An arginine on a loop of the target, flanked by a glycine and two lysines, is the landmark of this site. Nearby helices offer leucines, a tyrosine and another arginine. The target is the N-terminal domain of a bacterial PadR transcription regulator, and the binder is a 77-residue miniprotein. All structures and binding outcomes here are computed predictions, not measurements.

Target: MKLLTRSEEFVLLAVWRLQEDAYSLSIRDMLSEITGYEWSLGSVYTPLERLEKKRLLRSSLSNSTPERGGRKKRIYELTRLGREELLNIRAVEQQMWAGVNDAALAGGLA

Starting binder: GREAFVEAAREIFDRLGIEVDEDELNLLYDAFLELKRAGETTEAGFVRKMTSDEFGFSKKDARSMWRDFKELFAEFQ

Co-folded model of the target and the binder:
């Protein structure tokens, strides 16, 4: 599996965290809130398409909800492959950080 | 016009992951014209229309969607 882009990693995580309510609008809202960056619709939609093409996500139309007057949403969820990839991403990140001395990194910034 | 607006709005909703039908898209164009006539093509005007019984969006979602429809409204002024 090739390395995912940072956007793809964040979108994959957002889908997992949002559970049954992961669609483009809610994903963008969560990512903007957590990262503090403005995420455009395109910056969320494109990774969603790519992750689905890679079979790391799958999507389906939801049942109606009251807050949209009964409209369906395209809801994403992680596949088994997507869950495995997310765990691998975390494991690799942990290895990279294991070599980082936090005290040394922060030293002299004051 | 209406046809170009409806097509552009359909694309926005598709990317947002929200299913809409032709009638809803035409109602949105009617709402846009009402807002334009009243000089209220603003976030507040958009949110008021989208949270009405006609559309039924939550205030939170309507405010978030303004970012996407703001450009559409500006294009069709």
């Amino acid at each position: 599996m090739k390395l995912l882009t940072r956007s793809e990693e964040f979108v994959l995580l957002a889908v997992w965290r949002l559970q049954e309510d992961a669609y483009s609008l809610s994903i963008r809202d969560m990512l903007s809130e957590i990262t503090g960056y403005e995420w455009s619709l395109g910056s969320v939609y494109t990774p969603l398409e790519r992750l689905e093409k890679k079979r790391l996500l799958r999507s389906s139309l939801s049942n109606s909800t009251p807050e949209r007057g009964g409209r369906k949403k395209r809801i994403y969820e992680l596949t088994r492959l997507g869950r495995e990839e997310l765990l691998n991403i975390r494991a690799v990140e942990q290895q990279m950080w294991a070599g980082v001395n936090d005290a040394a990194l922060a030293g002299g910034l004051a | 016009g209406r046809e170009a607006f409806v097509e552009a709005a359909r694309e926005i909703f598709d990317r947002l992951g929200i299913e809409v039908d032709e009638d809803e898209l035409n109602l949105l164009y009617d709402a846009f014209l009402e807002l334009k006539r009243a000089g209220e093509t603003t976030e507040a005007g958009f949110v008021r229309k989208m949270t009405s019984d006609e559309f039924g969006f939550s205030k939170k979602d309507a405010r978030s969607m303004w970012r996407d429809f703001k450009e559409l409204f500006a294009e069709f002024q």

Substitutions are always in the binder. Each mutant is made from, and compared with, the current lead, initially the starting design.

## Mutant 1

Q: What does R15L+L16A+S58A do to the interaction with the target?

A: It is predicted to tighten it, and this becomes the current lead. Leu15, on the binder's first helix, keeps arginine's contacts with target Ser24, Leu41 and Tyr45 without the charge, which may suit this greasy patch. Ala16 loses a backbone hydrogen bond to target Leu25, and Ala58 only grazes the target. Meanwhile, binder Asp61 gains target Tyr23 and Lys73 as partners.

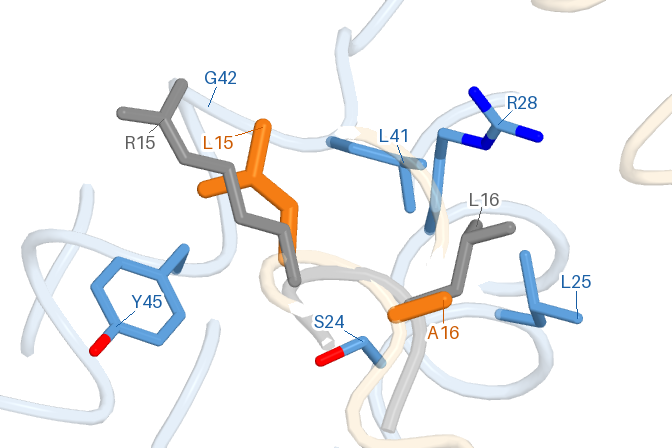
R15L and L16A near target Leu25, Leu41 and Tyr45, with old side chains gray, new ones orange and target residues blue. These views use one predicted model apiece and draw its polar contacts as dashes; the text goes by what most predictions agree on, which may be fewer bonds.

## Mutant 2

Q: Does E24G+D61L+S64N improve complementarity at the interface?

A: No, predicted binding worsens greatly, and no reliable pose emerges. Losing the salt bridges from binder Glu24 and Asp61 to target Arg71 and Lys73 is a plausible cause.

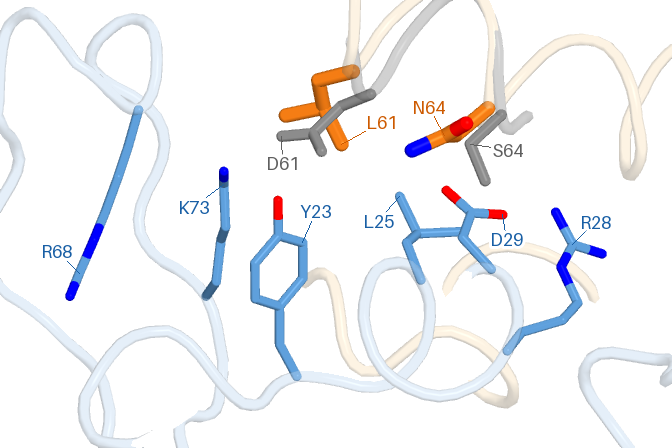
D61L and S64N overlaid on the earlier pose, near target Tyr23, Arg28 and Lys73.

## Mutant 3

Q: Can F57M+D61H+S64L be regarded as beneficial?

A: No, it is predicted to be highly detrimental. Met57 scarcely reaches target Arg71, where phenylalanine packed. On the binder's fourth helix, His61 trades the salt bridge to target Lys73 for a hydrogen bond, and Leu64 lacks serine's hydroxyl for bonding to target Arg28 and Asp29.

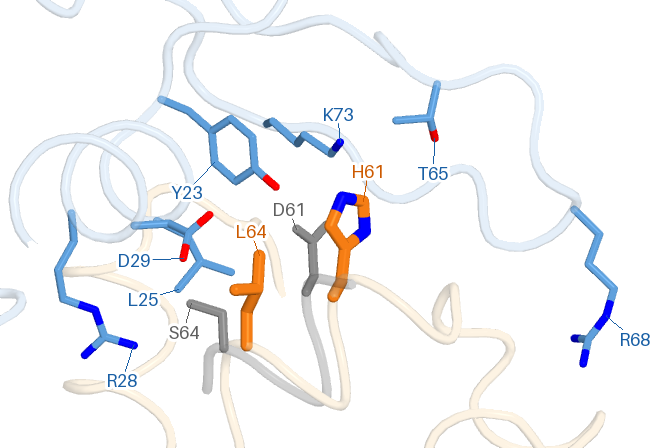
D61H and S64L near target Tyr23, Arg28, Asp29 and Lys73.

## Mutant 4

Q: Does L15A+V20A+F57Y disrupt association with the target?

A: Yes, severely, in the model. Ala15 still touches target Leu41 but loses Tyr45, suggesting it underfills the patch. Ala20 gives up a faint contact with target Arg71, while Tyr57 preserves the packing there.

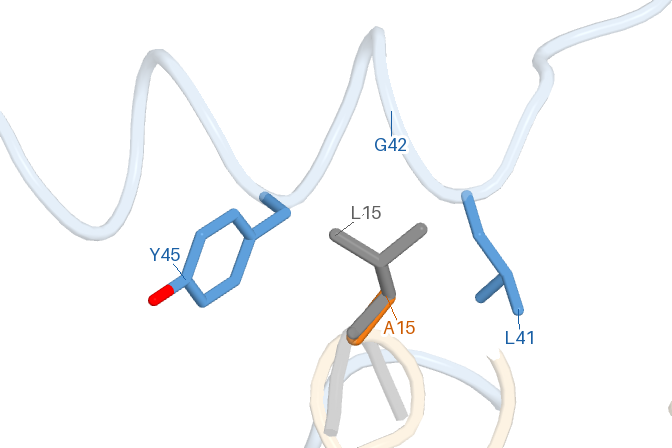
L15A near target Leu41, Gly42 and Tyr45.

## Mutant 5

Q: Would you keep L15A+E24I+M65N or drop it?

A: Drop it; predicted binding suffers badly, and the binder's placement is uncertain. Besides shrinking position 15, it removes the acid paired with target Arg71 and makes the side chain facing target Leu25 polar.

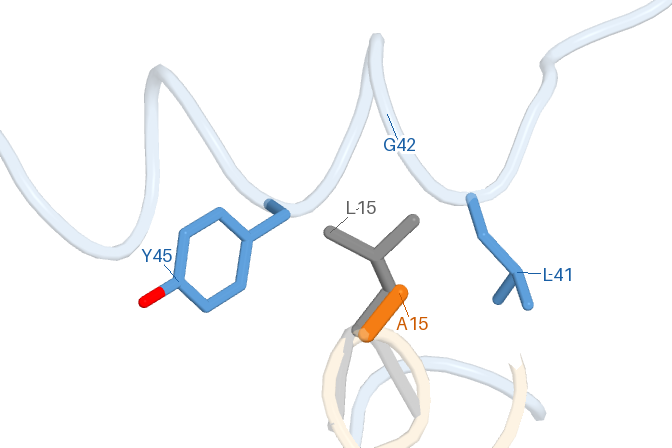
L15A overlaid on the earlier pose, near target Leu41 and Tyr45.

## Mutant 6

Q: Would you expect I18S+S64P+R67F to loosen the binder's hold?

A: Yes, the modelled hold loosens sharply, leaving no trustworthy pose. Serine offers less than binder Ile18 for packing against target Arg71, and proline may distort the helix facing target Arg28.

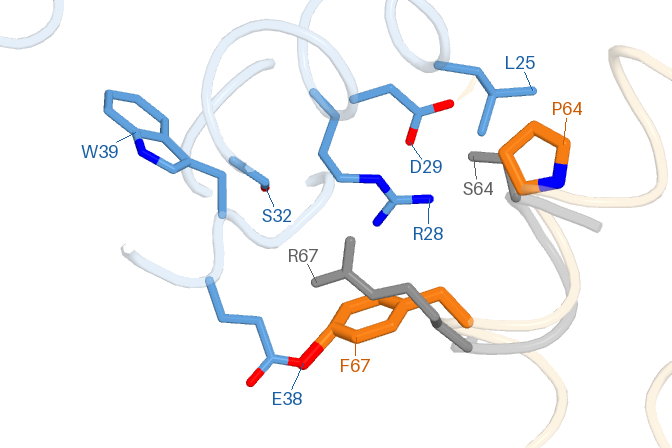
S64P and R67F near target Arg28, Asp29 and Trp39.

## Mutant 7

Q: What does I18A+V20A+F57N do to the interaction?

A: It is predicted to loosen it greatly. All three loop positions still reach target Arg71, and Asn57 even forms a hydrogen bond. The smaller side chains probably cover less of the arginine than isoleucine, valine and phenylalanine do.

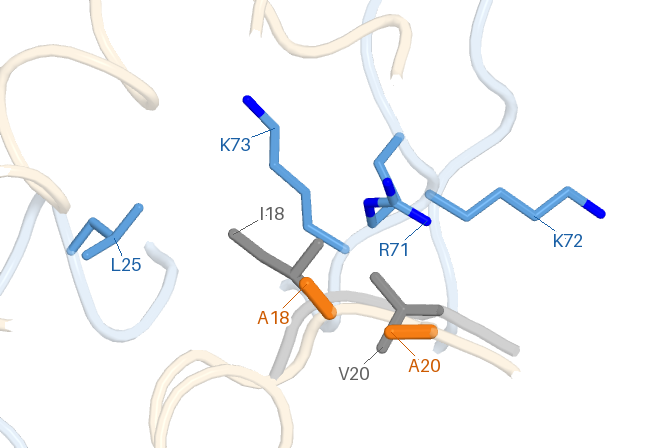
I18A and V20A near target Arg71 and Lys72.

## Mutant 8

Q: Does E19D+D61Q+R67Y make a better fit with the target?

A: No, computed binding is far worse, with no dependable pose. Neutral glutamine cannot reproduce binder Asp61's salt bridge to target Lys73, though the other substitutions may also contribute.

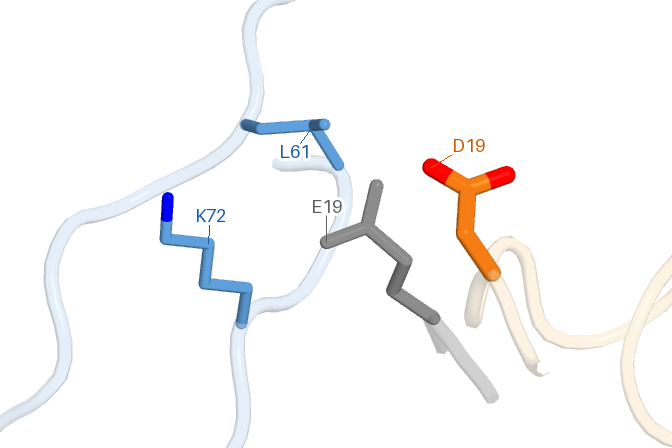
E19D overlaid on the earlier pose, near target Leu61 and Lys72.

## Mutant 9

Q: Is E19D+K60H+S64V beneficial for engaging the target?

A: No, the prediction is strongly unfavorable. Asp19 keeps its backbone bond to target Lys72 but loses the one to Arg71. His60 gains a hydrogen bond to target Asp29, while Val64 forfeits serine's side-chain bonds to Arg28 and Asp29.

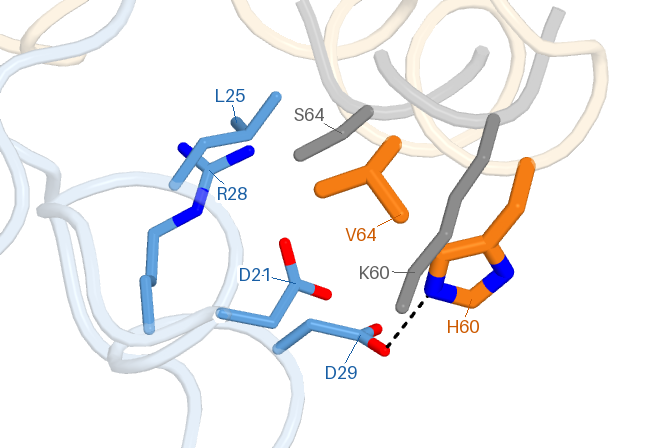
S64V and K60H near target Asp21, Arg28 and Asp29.

## Mutant 10

Q: Does G56K+R67G+D68E disrupt association?

A: No, predicted association is promoted, and this becomes the current lead. Gly67 surrenders arginine's contacts, including a hydrogen bond to target Trp39, but removes a positive charge beside target Arg28, plausibly easing repulsion. Glu68 retains the salt bridge to that arginine, and Lys56 only brushes the target. Binder Ala16 regains its backbone bond to target Leu25.

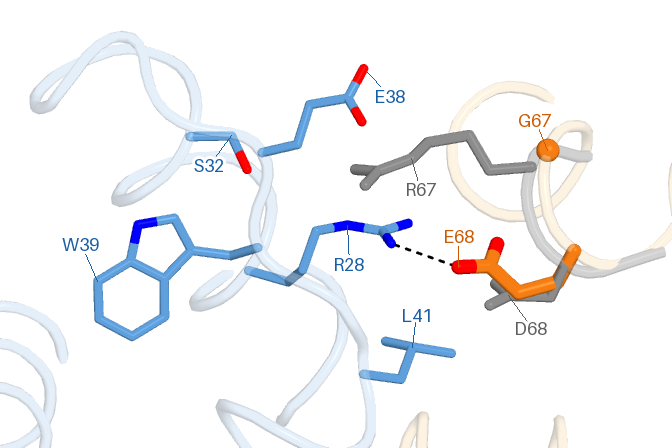
R67G and D68E near target Arg28, Trp39 and Leu41.

## Mutant 11

Q: Would you keep or drop K56G+M65L+E71A?

A: Either way; predicted binding hardly shifts, so the current lead stays. Leu65 rests against target Leu25 as methionine does, and binder positions 56 and 71 make little or no contact. Lys56 therefore seems unlikely to explain the previous gain.

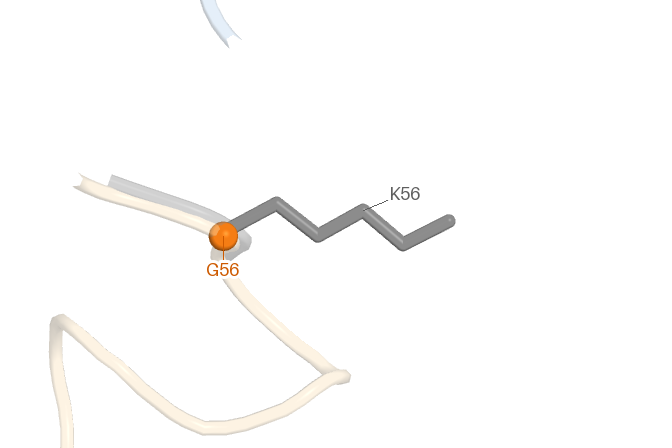
K56G, with no target residue close enough to draw.

## Mutant 12

Q: Would you expect E19N+K60R+D61E to loosen the hold?

A: Yes, it loosens in the model. Arg60 loses the salt bridge that binder Lys60 now makes with target Asp21. Glu61 keeps its polar contacts but stops packing against target Tyr23 and Leu25, and Asn19 loses the backbone bond to target Arg71. Preserving charge apparently does not guarantee fit.

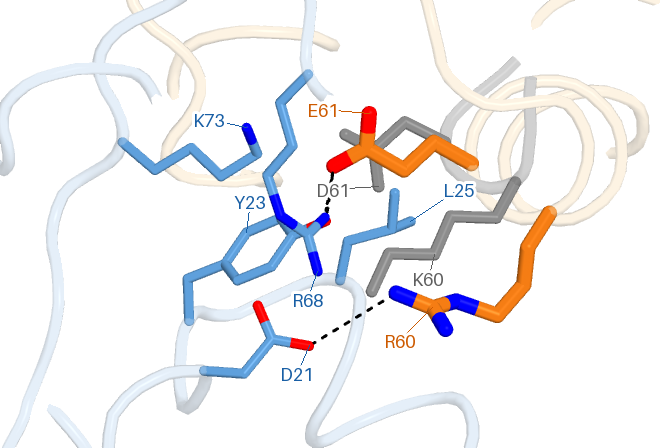
D61E and K60R near target Asp21, Tyr23 and Lys73.

## Mutant 13

Q: What does E19A+M65Q+E68Q do to the interaction?

A: The computed interaction loosens greatly. Gln68 lacks the charge to pair with target Arg28 and nearly leaves Leu41. Gln65 sets a polar group against target Leu25, and Ala19 loses the backbone bond to target Arg71.

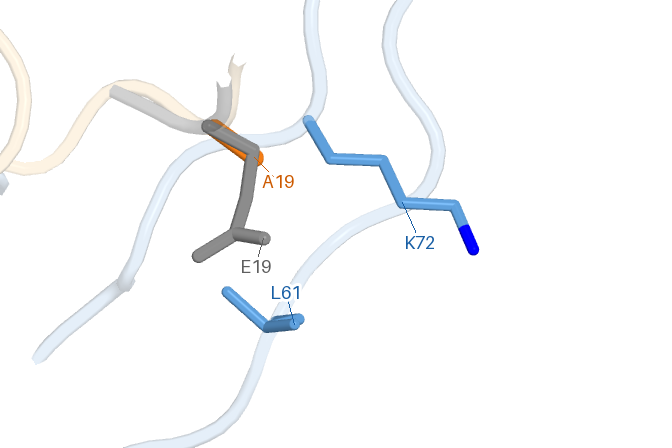
E19A near target Leu61 and Lys72.

## Mutant 14

Q: Does L15D+K56A+S64F improve complementarity?

A: No, predicted binding falls steeply, and no convincing pose remains. Asp15 would press a charge against target Leu41 and Tyr45, and bulky Phe64 may crowd serine's place beside target Arg28.

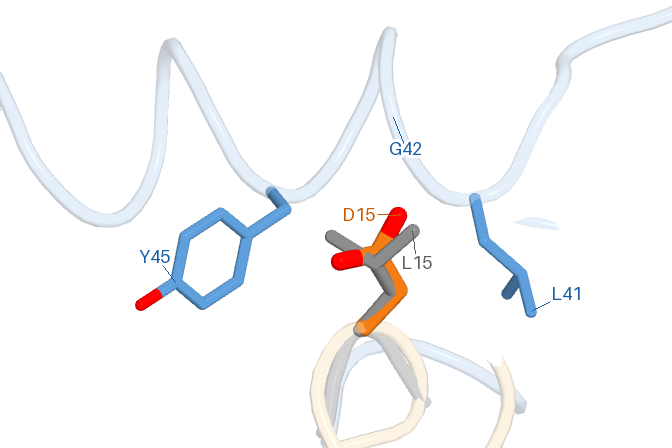
L15D overlaid on the earlier pose, near target Leu41 and Tyr45.

## Mutant 15

Q: Can I18Q+K60L+D61F be regarded as beneficial?

A: No, it is modelled as very harmful, without a settled pose. Leu60 and Phe61 cannot form the salt bridges to target Asp21 and Lys73, and Gln18 makes a hydrophobic contact with target Tyr23 and Arg71 polar.

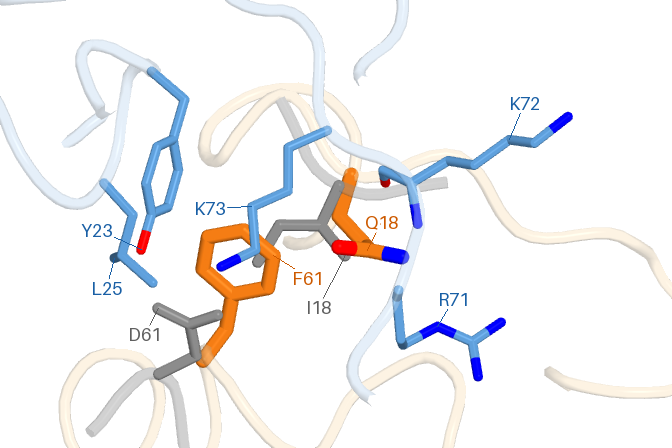
D61F and I18Q overlaid on the earlier pose, near target Tyr23, Arg71 and Lys73.

## Mutant 16

Q: Does E19W+K60R+D61S disrupt association?

A: Yes, the predicted disruption is large, and the binder shifts position. Trp19 loses both backbone bonds to the target's Arg71–Lys72 loop, and neither Arg60 nor Ser61 holds a stable contact. The shift makes blame hard to assign.

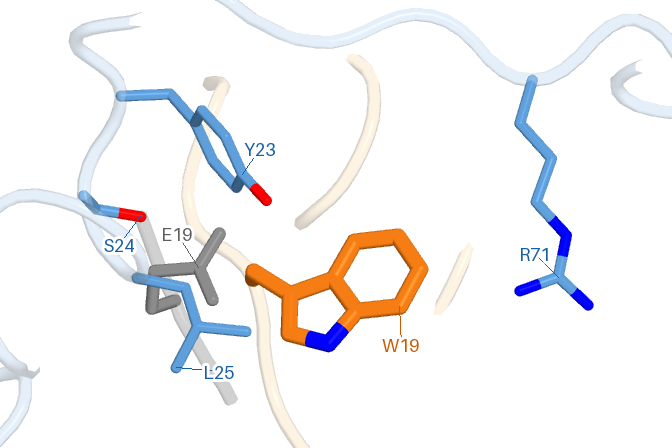
E19W, with the old binder overlaid on the new pose, near target Tyr23 and Arg71.

## Mutant 17

Q: Would you keep L15R+V20T+D61E or drop it?

A: Drop it; predicted binding suffers heavily. Arg15 loses the packing against target Leu41, Gly42 and Tyr45. Arginine does pack there in the starting design, so context seems to matter. Glu61 again loses its packing, Thr20 stays marginal, and binder Lys60 parts from target Asp21.

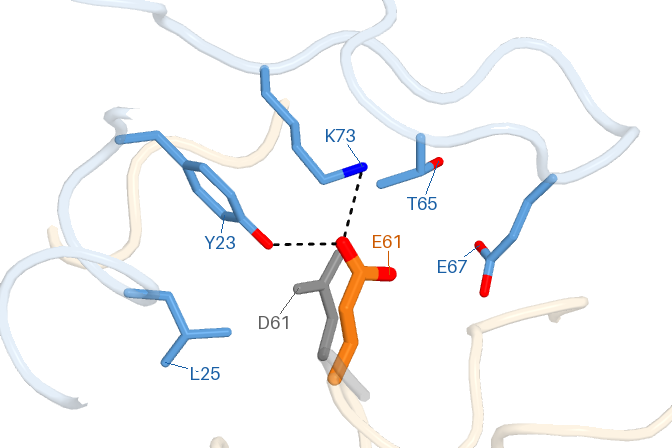
D61E near target Tyr23, Leu25 and Lys73.

## What the target wants

The best design is mutant 10, carrying R15L+L16A+S58A and G56K+R67G+D68E. Its modelled interface is confident, and it is predicted to bind far better than the start.

Final binder: GREAFVEAAREIFDLAGIEVDEDELNLLYDAFLELKRAGETTEAGFVRKMTSDEFKFAKKDARSMWGEFKELFAEFQ

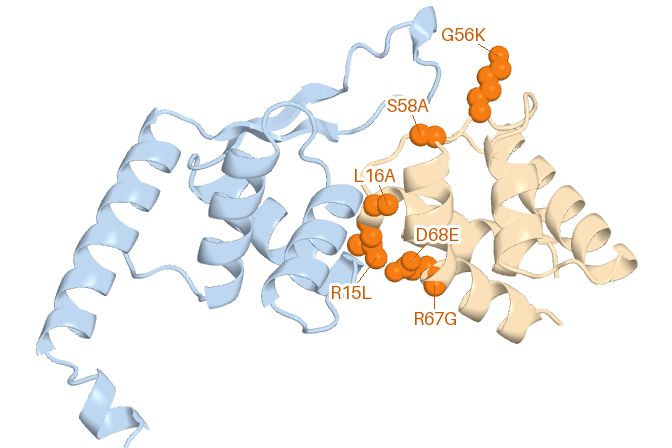
The final complex, target pale blue and binder pale orange, with side chains that differ from the start as orange spheres.

Substitutions always come in threes here, so individual preferences are inferences. The predictions favor leucine at binder position 15, against target Leu41 and Tyr45, and methionine or leucine at 65, against target Leu25. They favor surrounding target Arg71 with the binder's hydrophobic Ile18 and Phe57 and acidic Glu24, while the backbone of binder Gly17 and Glu19 bonds to target Arg74 and Lys72.

Along the fourth helix, they favor Lys60 for target Asp21, the short acid Asp61 for target Tyr23 and Lys73, small polar Ser64 for target Arg28 and Asp29, and an acid at 68 for target Arg28. They argue against shrinking the hydrophobic contacts, neutralizing those acids, lengthening Asp61, adding bulk at 64 or placing a positive charge at 67.